# A nanobody against a Desulfovibrio helix-turn-helix protein

An isoleucine stands out among charged and polar neighbours on one helix of the target, a helix-turn-helix protein from Desulfovibrio. A second helix, with alanines set among charged residues, completes the site.

Target sequence: MAEKRNKSDAFGTVLRIYRQERNLMQEQLSERVDVVRSFICTLESGKKQPSLDMVFRLAAALGVKPGELVDAVAARLAK

Starting nanobody (VHH): QVQLVETGGGLVQAGGSLRLSCVASGGTDDILKMGWFRQAPGKERDFVAGIIIAVGSTYYQDSVKGRFTISRDNAKNTVYLQMNSLKPEDTAVYYCKALPFLDSRSTRVGAVWGRGTLVTVSS

The predicted pose of the binder on its target:
């Protein structure tokens, strides 16, 4: 139960880290993946888990392979 | 505060090899990812290779895959870039980068960069 929320929190943290590293505002990232800004905010706050499709689209928008995002989430959870 | 020092750059003939080192020192920030970027004259700084520290997964730009290998020595807080089969287009200043995890009070990710080391590949 805590682990499911921890994965959503970890994904949100990783997404924020990768977005900020690229100097992207939430609105700019949302435009790249064709969603509203509030959806990115929801993902980054950990309130919702992304679908597999969204993980692929976010990775493309961030210029990384999808597996890297998943590995970064795993690294966050190992802390 | 984390500091990064690159070593190992130099002049090498095409087809040759070179090994870059990046030693991390300073604070005890948790590091999510370390990697190498390069900047050729007049161009933007481009990703070369990265490693997710806690899990050891590695990632490469397509143009260097199979020729370059990133690795780490966690005991020495050091990341290496082994560059084989070097080409003139690999000529660039190579920068080490560390991407730490956000701490509880930080609202902004503070990527850390080294000063860079020049790699020149002559034909």
């Amino acid at each position: 139960m805590a682990e499911k929320r921890n994965k959503s929190d970890a994904f949100g943290t990783v997404l924020r880290i990768y977005r900020q590293e690229r100097n992207l505002m939430q609105e700019q990232l949302s435009e790249r993946v064709d969603v509203v800004r509030s959806f990115i905010c929801t993902l980054e706050s950990g309130k919702k888990q992304p679908s597999l499709d969204m993980v692929f689209r976010l990775a493309a928008a961030l210029g990384v392979k999808p597996g890297e995002l998943v590995d970064a989430v795993a690294a966050r959870l190992a802390k | 505060q984390v500091q990064l020092v690159e070593t190992g750059g130099g002049l090498v003939q095409a087809g040759g090899s070179l090994r870059l080192s990046c030693v991390a020192s300073g604070g005890t920030d948790d590091i999510l990812k370390m990697g190498w970027f390069r900047q050729a004259p007049g161009k933007e700084r481009d990703f070369v290779a990265g490693i997710i520290i806690a899990v050891g997964s590695t990632y490469y730009q397509d143009s260097v895959k199979g020729r370059f290998t990133i690795s780490r020595d966690n005991a020495k807080n050091t990341v290496y870039l082994q560059m084989n089969s070097l080409k003139p287009e690999d000529t660039a200043v190579y920068y080490c980068k560390a991407l730490p995890f956000l701490d509880s009070r930080s609202t902004r990710v503070g990527a850390v960069w080294g000063r860079g080391t020049l790699v020149t590949v002559s034909s």

All structures here are predictions, and every binding outcome is computed from them rather than measured. Numbering is sequential along each chain and follows no antibody scheme.

Initially, the binder's CDR3 covers that isoleucine, target Ile17, with Leu99 and Leu102, while CDR2 lies along the second helix, from target Glu68 to Ala75. Binder Asp30, Lys33 and Lys97 form salt bridges with target Lys79, Glu68 and Glu21, respectively. Each mutant is built on and compared with the reference, meaning the best binder so far.

## Leu32Ile + Tyr59Ile + Thr107Val

As for Leu32Ile + Tyr59Ile + Thr107Val, the nanobody is predicted to bind far worse. In the reference, CDR1's Leu32 rests on target Ala72, CDR2's Tyr59 lies against target Glu68 and hydrogen-bonds to Asp71, and CDR3's Thr107 has no stable partner. Isoleucine cannot make that hydrogen bond, but the mutant cannot be placed reliably, so the cause is uncertain.

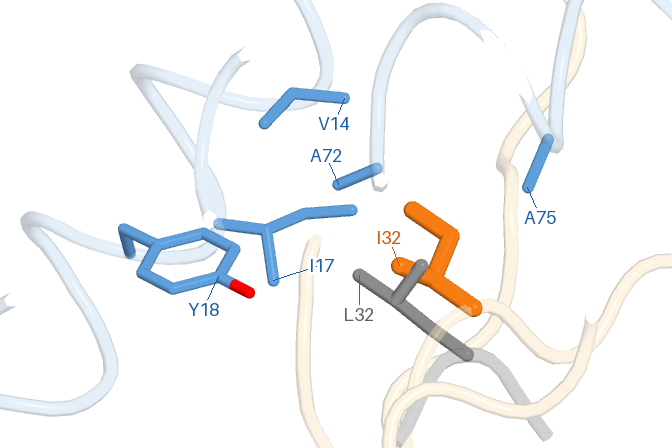
Leu32Ile near target Ile17, Tyr18 and Ala72, with the old side chain gray, the new one orange and target residues blue. Each close-up shows one of several predicted models, with close polar atoms joined by dashes; the text follows the consensus of the predictions, so the two can differ.

## Leu102Pro + Thr107His + Arg108Phe

Leu102Pro + Thr107His + Arg108Phe is flagged in the prediction as probably tighter than the reference. In CDR3, Pro102 keeps leucine's contact with target Ile17 but not Arg16, and position 107 stays unengaged. Phe108 reaches target Ile17 and Gln20, where arginine made no lasting contact. Extra nonpolar cover may help, though no single mutation can be credited. All three carry forward.

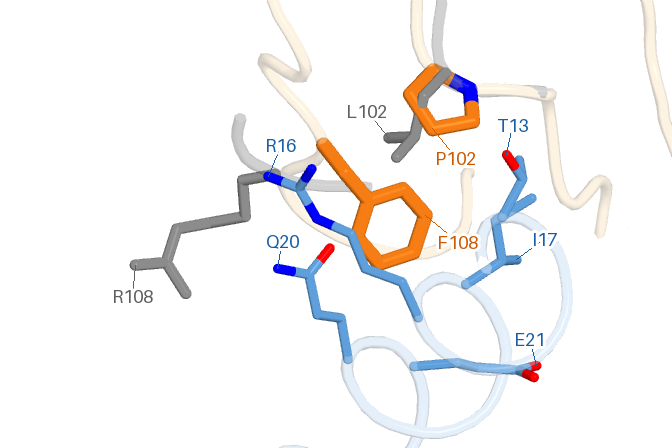
Leu102Pro and Arg108Phe beside target Arg16, Ile17 and Gln20.

## Ile52Ser + Tyr59His + Phe101Trp

The predicted change in binding for Ile52Ser + Tyr59His + Phe101Trp is a large decrease. In the reference, CDR2's Ile52 sits on target Asp71 and Ala72, and CDR3's Phe101 on target Ile17, Arg76 and Lys79. No dependable pose emerges, but shrinking both Ile52 and Tyr59 plausibly undermines CDR2's hold.

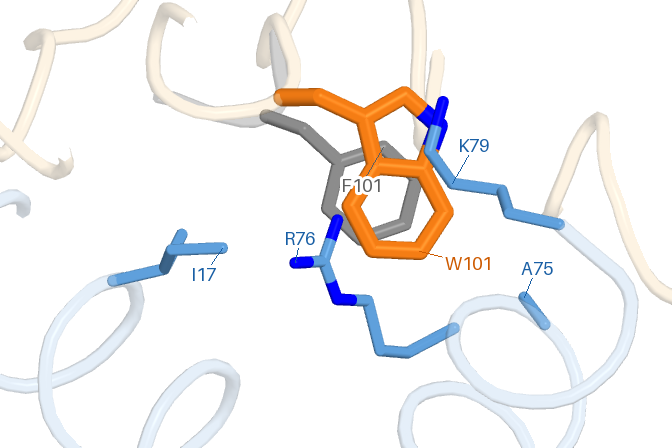
Phe101Trp laid onto the reference pose, near target Ile17, Arg76 and Lys79.

## Leu32Ser + Tyr59Gly + Leu99Asp

With Leu32Ser + Tyr59Gly + Leu99Asp, modelled binding ends up far worse. The reference's Leu32 and Leu99 both touch target Ile17, and Leu99 also meets target Glu21. The mutant's placement is unresolved, but it loses both leucines and the Tyr59 ring, and Asp99 could repel that glutamate.

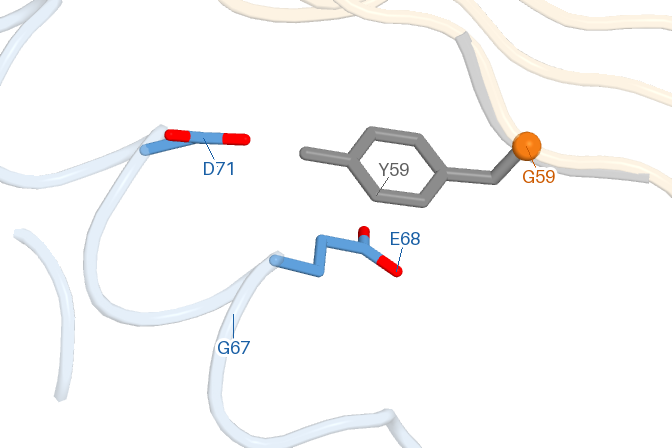
Tyr59Gly laid onto the reference pose, beside target Gly67, Glu68 and Asp71.

## Val55Trp + Pro102Tyr

Val55Trp + Pro102Tyr is computed to be probably far looser than the reference. Binder Val55 ordinarily fits against target Ala74 and Ala75, and Pro102 against target Ile17. Large aromatics may not fit these spots, although there is no trustworthy pose to confirm it.

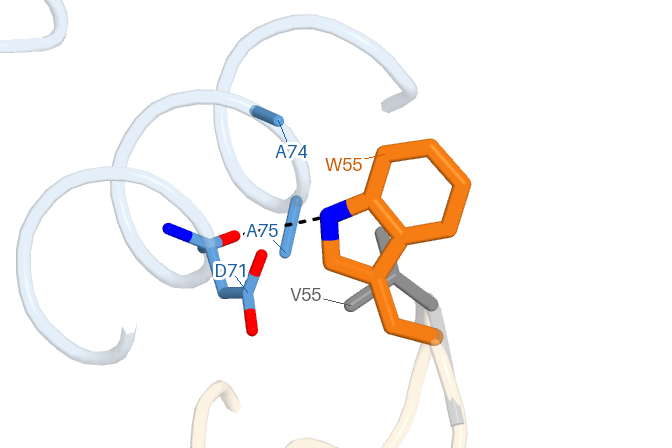
Val55Trp beside target Asp71, Ala74 and Ala75.

## Ala54Ile + Phe101Ser

For Ala54Ile + Phe101Ser, predicted binding decreases. In CDR2, Ile54 keeps alanine's contact with target Ala75 and adds Lys79. Ser101 trades aromatic packing for hydrogen bonds with target Arg76 and, through backbone, Lys79. Binder Pro102 also bonds to target Arg76, and binder Arg105 pairs with target Asp9. These polar gains apparently do not repay the loss of the ring.

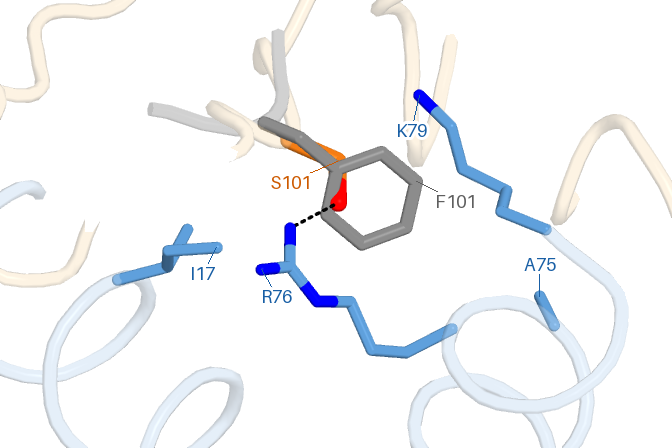
Phe101Ser among target Ile17, Arg76 and Lys79.

## Tyr59Met + Phe101Tyr + Phe108Leu

As for Tyr59Met + Phe101Tyr + Phe108Leu, the nanobody is expected to bind far worse. Met59 still touches target Glu68 but loses the hydrogen bond to Asp71. Tyr101 keeps phenylalanine's partners, while Leu108 leaves target Ile17 and only grazes Gln20. The losses at binder positions 59 and 108 are the likelier causes.

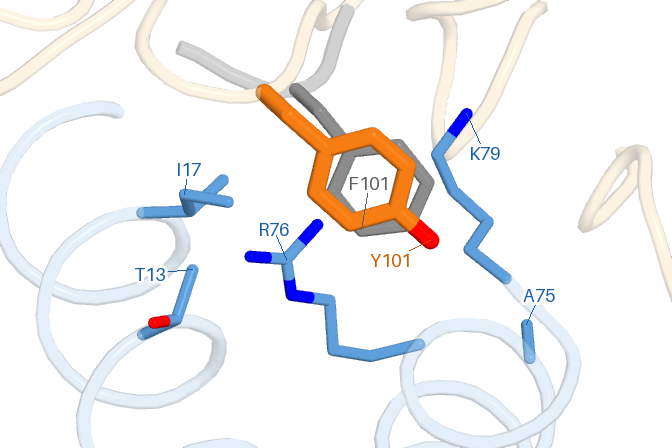
Phe101Tyr among target Ile17, Arg76 and Lys79.

## Lys97Thr + Leu99Tyr

The prediction flags Lys97Thr + Leu99Tyr as probably much looser than the reference. Thr97 gives up the salt bridge to target Glu21. Tyr99 retains leucine's contacts and hydrogen-bonds to that glutamate, but binder Phe101 comes off target Ile17. A neutral hydrogen bond may be a poor substitute for the charge pair.

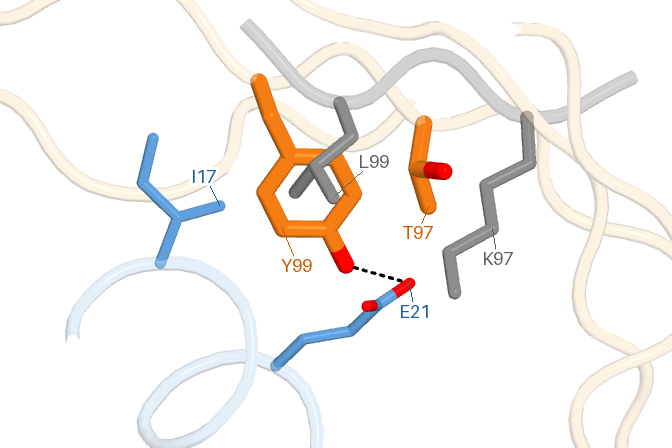
Lys97Thr and Leu99Tyr facing target Ile17 and Glu21.

## Ser106Ala + Phe108Arg

The computed change in binding for Ser106Ala + Phe108Arg is essentially none. Position 106 has no steady partner either way. Arg108 merely brushes target Arg16 and Gln20, while binder Val109 picks up target Ile17 and a backbone hydrogen bond to Gln20. Phe108 therefore looks dispensable, perhaps because its neighbour compensates. The reference is unchanged.

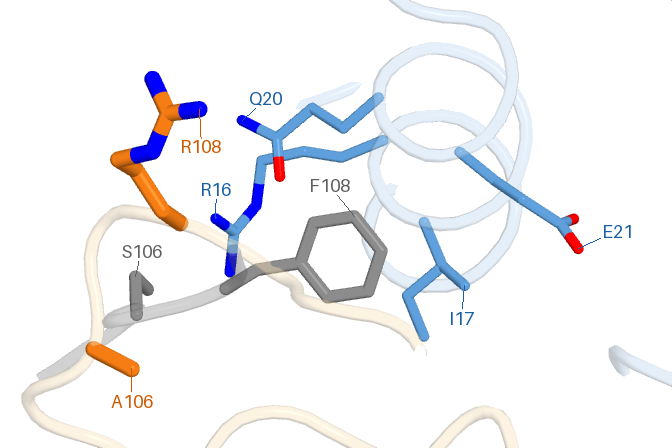
Ser106Ala and Phe108Arg near target Arg16, Ile17 and Gln20.

## Ser57Arg + Leu99Asn

With Ser57Arg + Leu99Asn, predicted binding ends up far worse. In CDR2, Arg57 replaces serine's hydrogen bond to target Asp71 with a salt bridge, while Asn99 hardly reaches target Ile17 and Glu21. Lost leucine packing may outweigh the new pair, or arginine's bulk may carry its own cost.

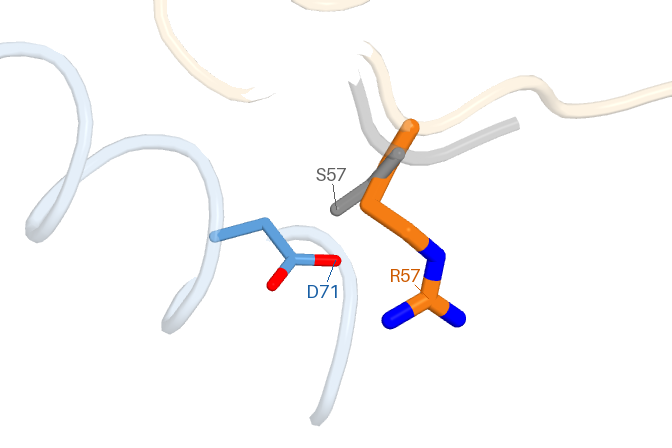
Ser57Arg beside target Asp71.

## Ser57Gly + Ala111Ile

Ser57Gly + Ala111Ile is modelled as probably tighter than the reference. Gly57 surrenders the hydrogen bond to target Asp71, which binder Val55 now leans on. In CDR3, Ile111 reaches target Glu21, where alanine had no stable contact. Binder His107 gains backbone hydrogen bonds to target Arg16 and Gln20, although Phe108 lets go of the latter. Either loop could be the source of the gain. Both mutations carry forward.

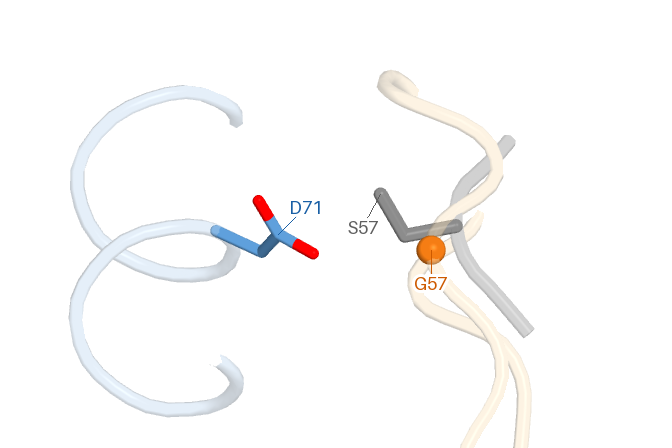
Ser57Gly beside target Asp71.

## Gly57Asp + Tyr59Asn

For Gly57Asp + Tyr59Asn, computed binding decreases sharply. Asp57 presses a negative charge against target Asp71. Asn59 hydrogen-bonds to target Glu68 but loses tyrosine's packing and its bonds to target Asp71 and the Gly67 backbone. Binder Lys33 also loses a salt bridge with target Glu21. Repulsion and lost contacts probably both contribute.

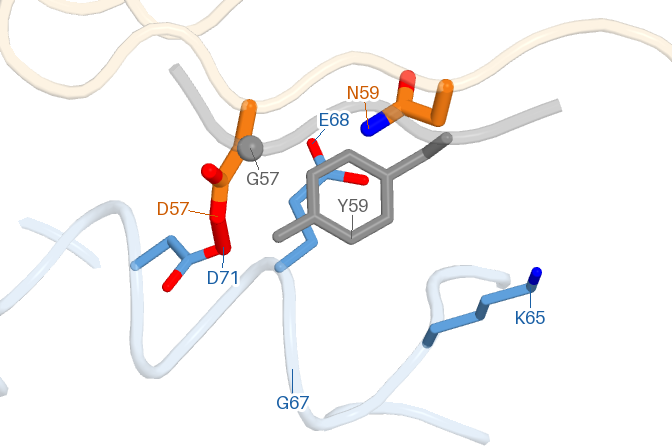
Gly57Asp and Tyr59Asn facing target Gly67, Glu68 and Asp71.

## Tyr59Lys + Leu99Thr

As for Tyr59Lys + Leu99Thr, the nanobody is predicted to bind far worse. Lys59 forms a salt bridge with target Glu68, and Thr99 hydrogen-bonds to target Glu21, but both forfeit the original packing. Matching the target's acids with polar partners seems insufficient when close fit is lost.

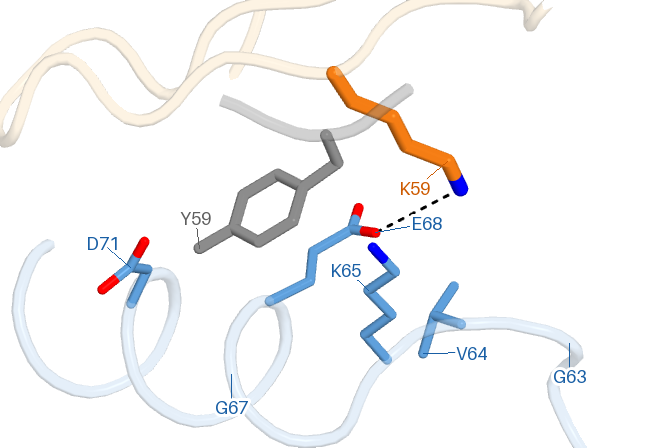
Tyr59Lys near target Gly67, Glu68 and Asp71.

## Ala54Ser + Pro102Gly

The prediction flags Ala54Ser + Pro102Gly as probably far looser than the reference. Ser54 only skims target Ala75 and Gly102 only skims target Ile17, where their predecessors sat closely. Binder His107 loses its bond to target Arg16. Small nonpolar contacts appear to matter, and glycine may also make CDR3 too flexible.

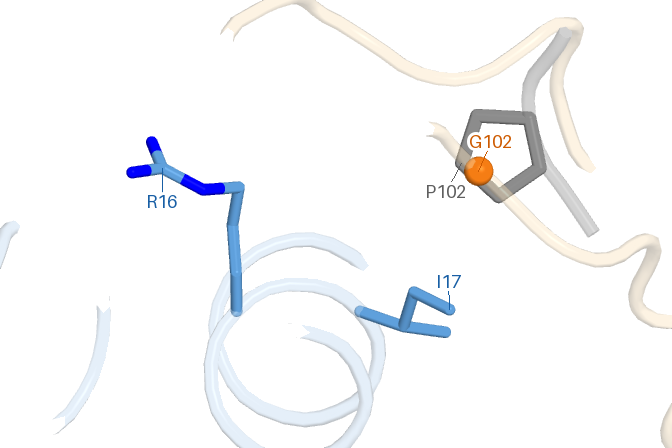
Pro102Gly beside target Arg16 and Ile17.

## Tyr59Glu + Phe101Gln + Val109Tyr

The expected change in binding for Tyr59Glu + Phe101Gln + Val109Tyr is a large decrease. Two interface rings disappear, and a bulky one replaces Val109 against target Ile17 and Gln20. Glu59 could be repelled by target Glu68 and Asp71, but without a credible pose this remains conjecture.

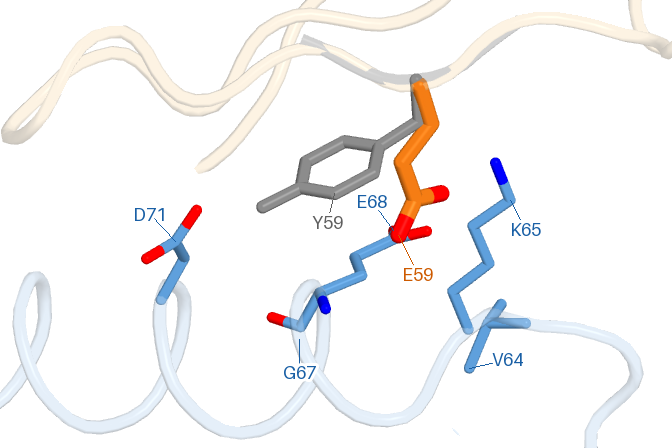
Tyr59Glu laid onto the reference pose, near target Gly67, Glu68 and Asp71.

## Phe101Trp + Val109Ile

With Phe101Trp + Val109Ile, predicted binding ends up better. Trp101 keeps target Ile17, Ala75, Arg76 and Lys79 and adds Val14. Ile109 keeps target Ile17 and Gln20 and adds Glu21. The larger side chains appear to outweigh losses elsewhere, including binder Leu32's contact with target Ala72. This suggests that tryptophan's earlier poor showing reflects its companion mutations or its background. Both mutations are kept.

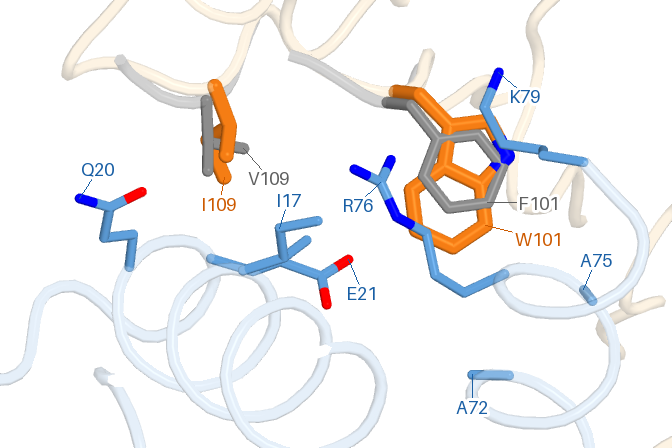
Phe101Trp and Val109Ile against target Ile17, Gln20, Glu21, Ala75, Arg76 and Lys79.

## The resulting design

The best design is Ser57Gly + Phe101Trp + Leu102Pro + Thr107His + Arg108Phe + Val109Ile + Ala111Ile. It is predicted to bind far better than the start, with a confidently modelled interface.

Final sequence: QVQLVETGGGLVQAGGSLRLSCVASGGTDDILKMGWFRQAPGKERDFVAGIIIAVGGTYYQDSVKGRFTISRDNAKNTVYLQMNSLKPEDTAVYYCKALPWPDSRSHFIGIVWGRGTLVTVSS

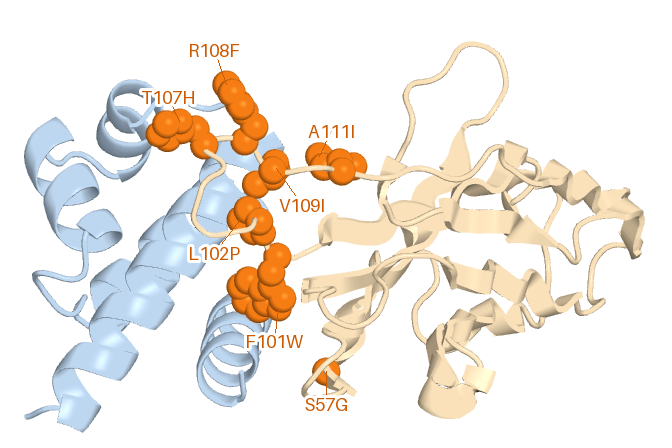
The final complex, with the target pale blue, the binder pale orange and side chains that differ from the start as orange spheres.

## What this target wants

The predictions favor nonpolar cover around target Ile17, supplied by binder Leu32, Leu99, a compact Pro102, an aliphatic residue at 109 and a large aromatic at 101 that spans both helices. Next door, target Glu21 pairs with binder Lys33 and Lys97 and is flanked by binder Ile109 and Ile111.

On the second helix, they favor modest nonpolar side chains at binder positions 52, 54 and 55, glycine at 57, and Tyr59, which combines ring packing with hydrogen bonds to target Gly67 and Asp71. Every mutant replacing Tyr59 or Leu99 is predicted to bind far worse, although neither is ever changed alone.

The predictions argue against placing acids near target Glu21, Glu68 or Asp71, introducing large aromatics at binder positions 55 and 102 together, and giving up existing packing to gain a hydrogen bond or salt bridge.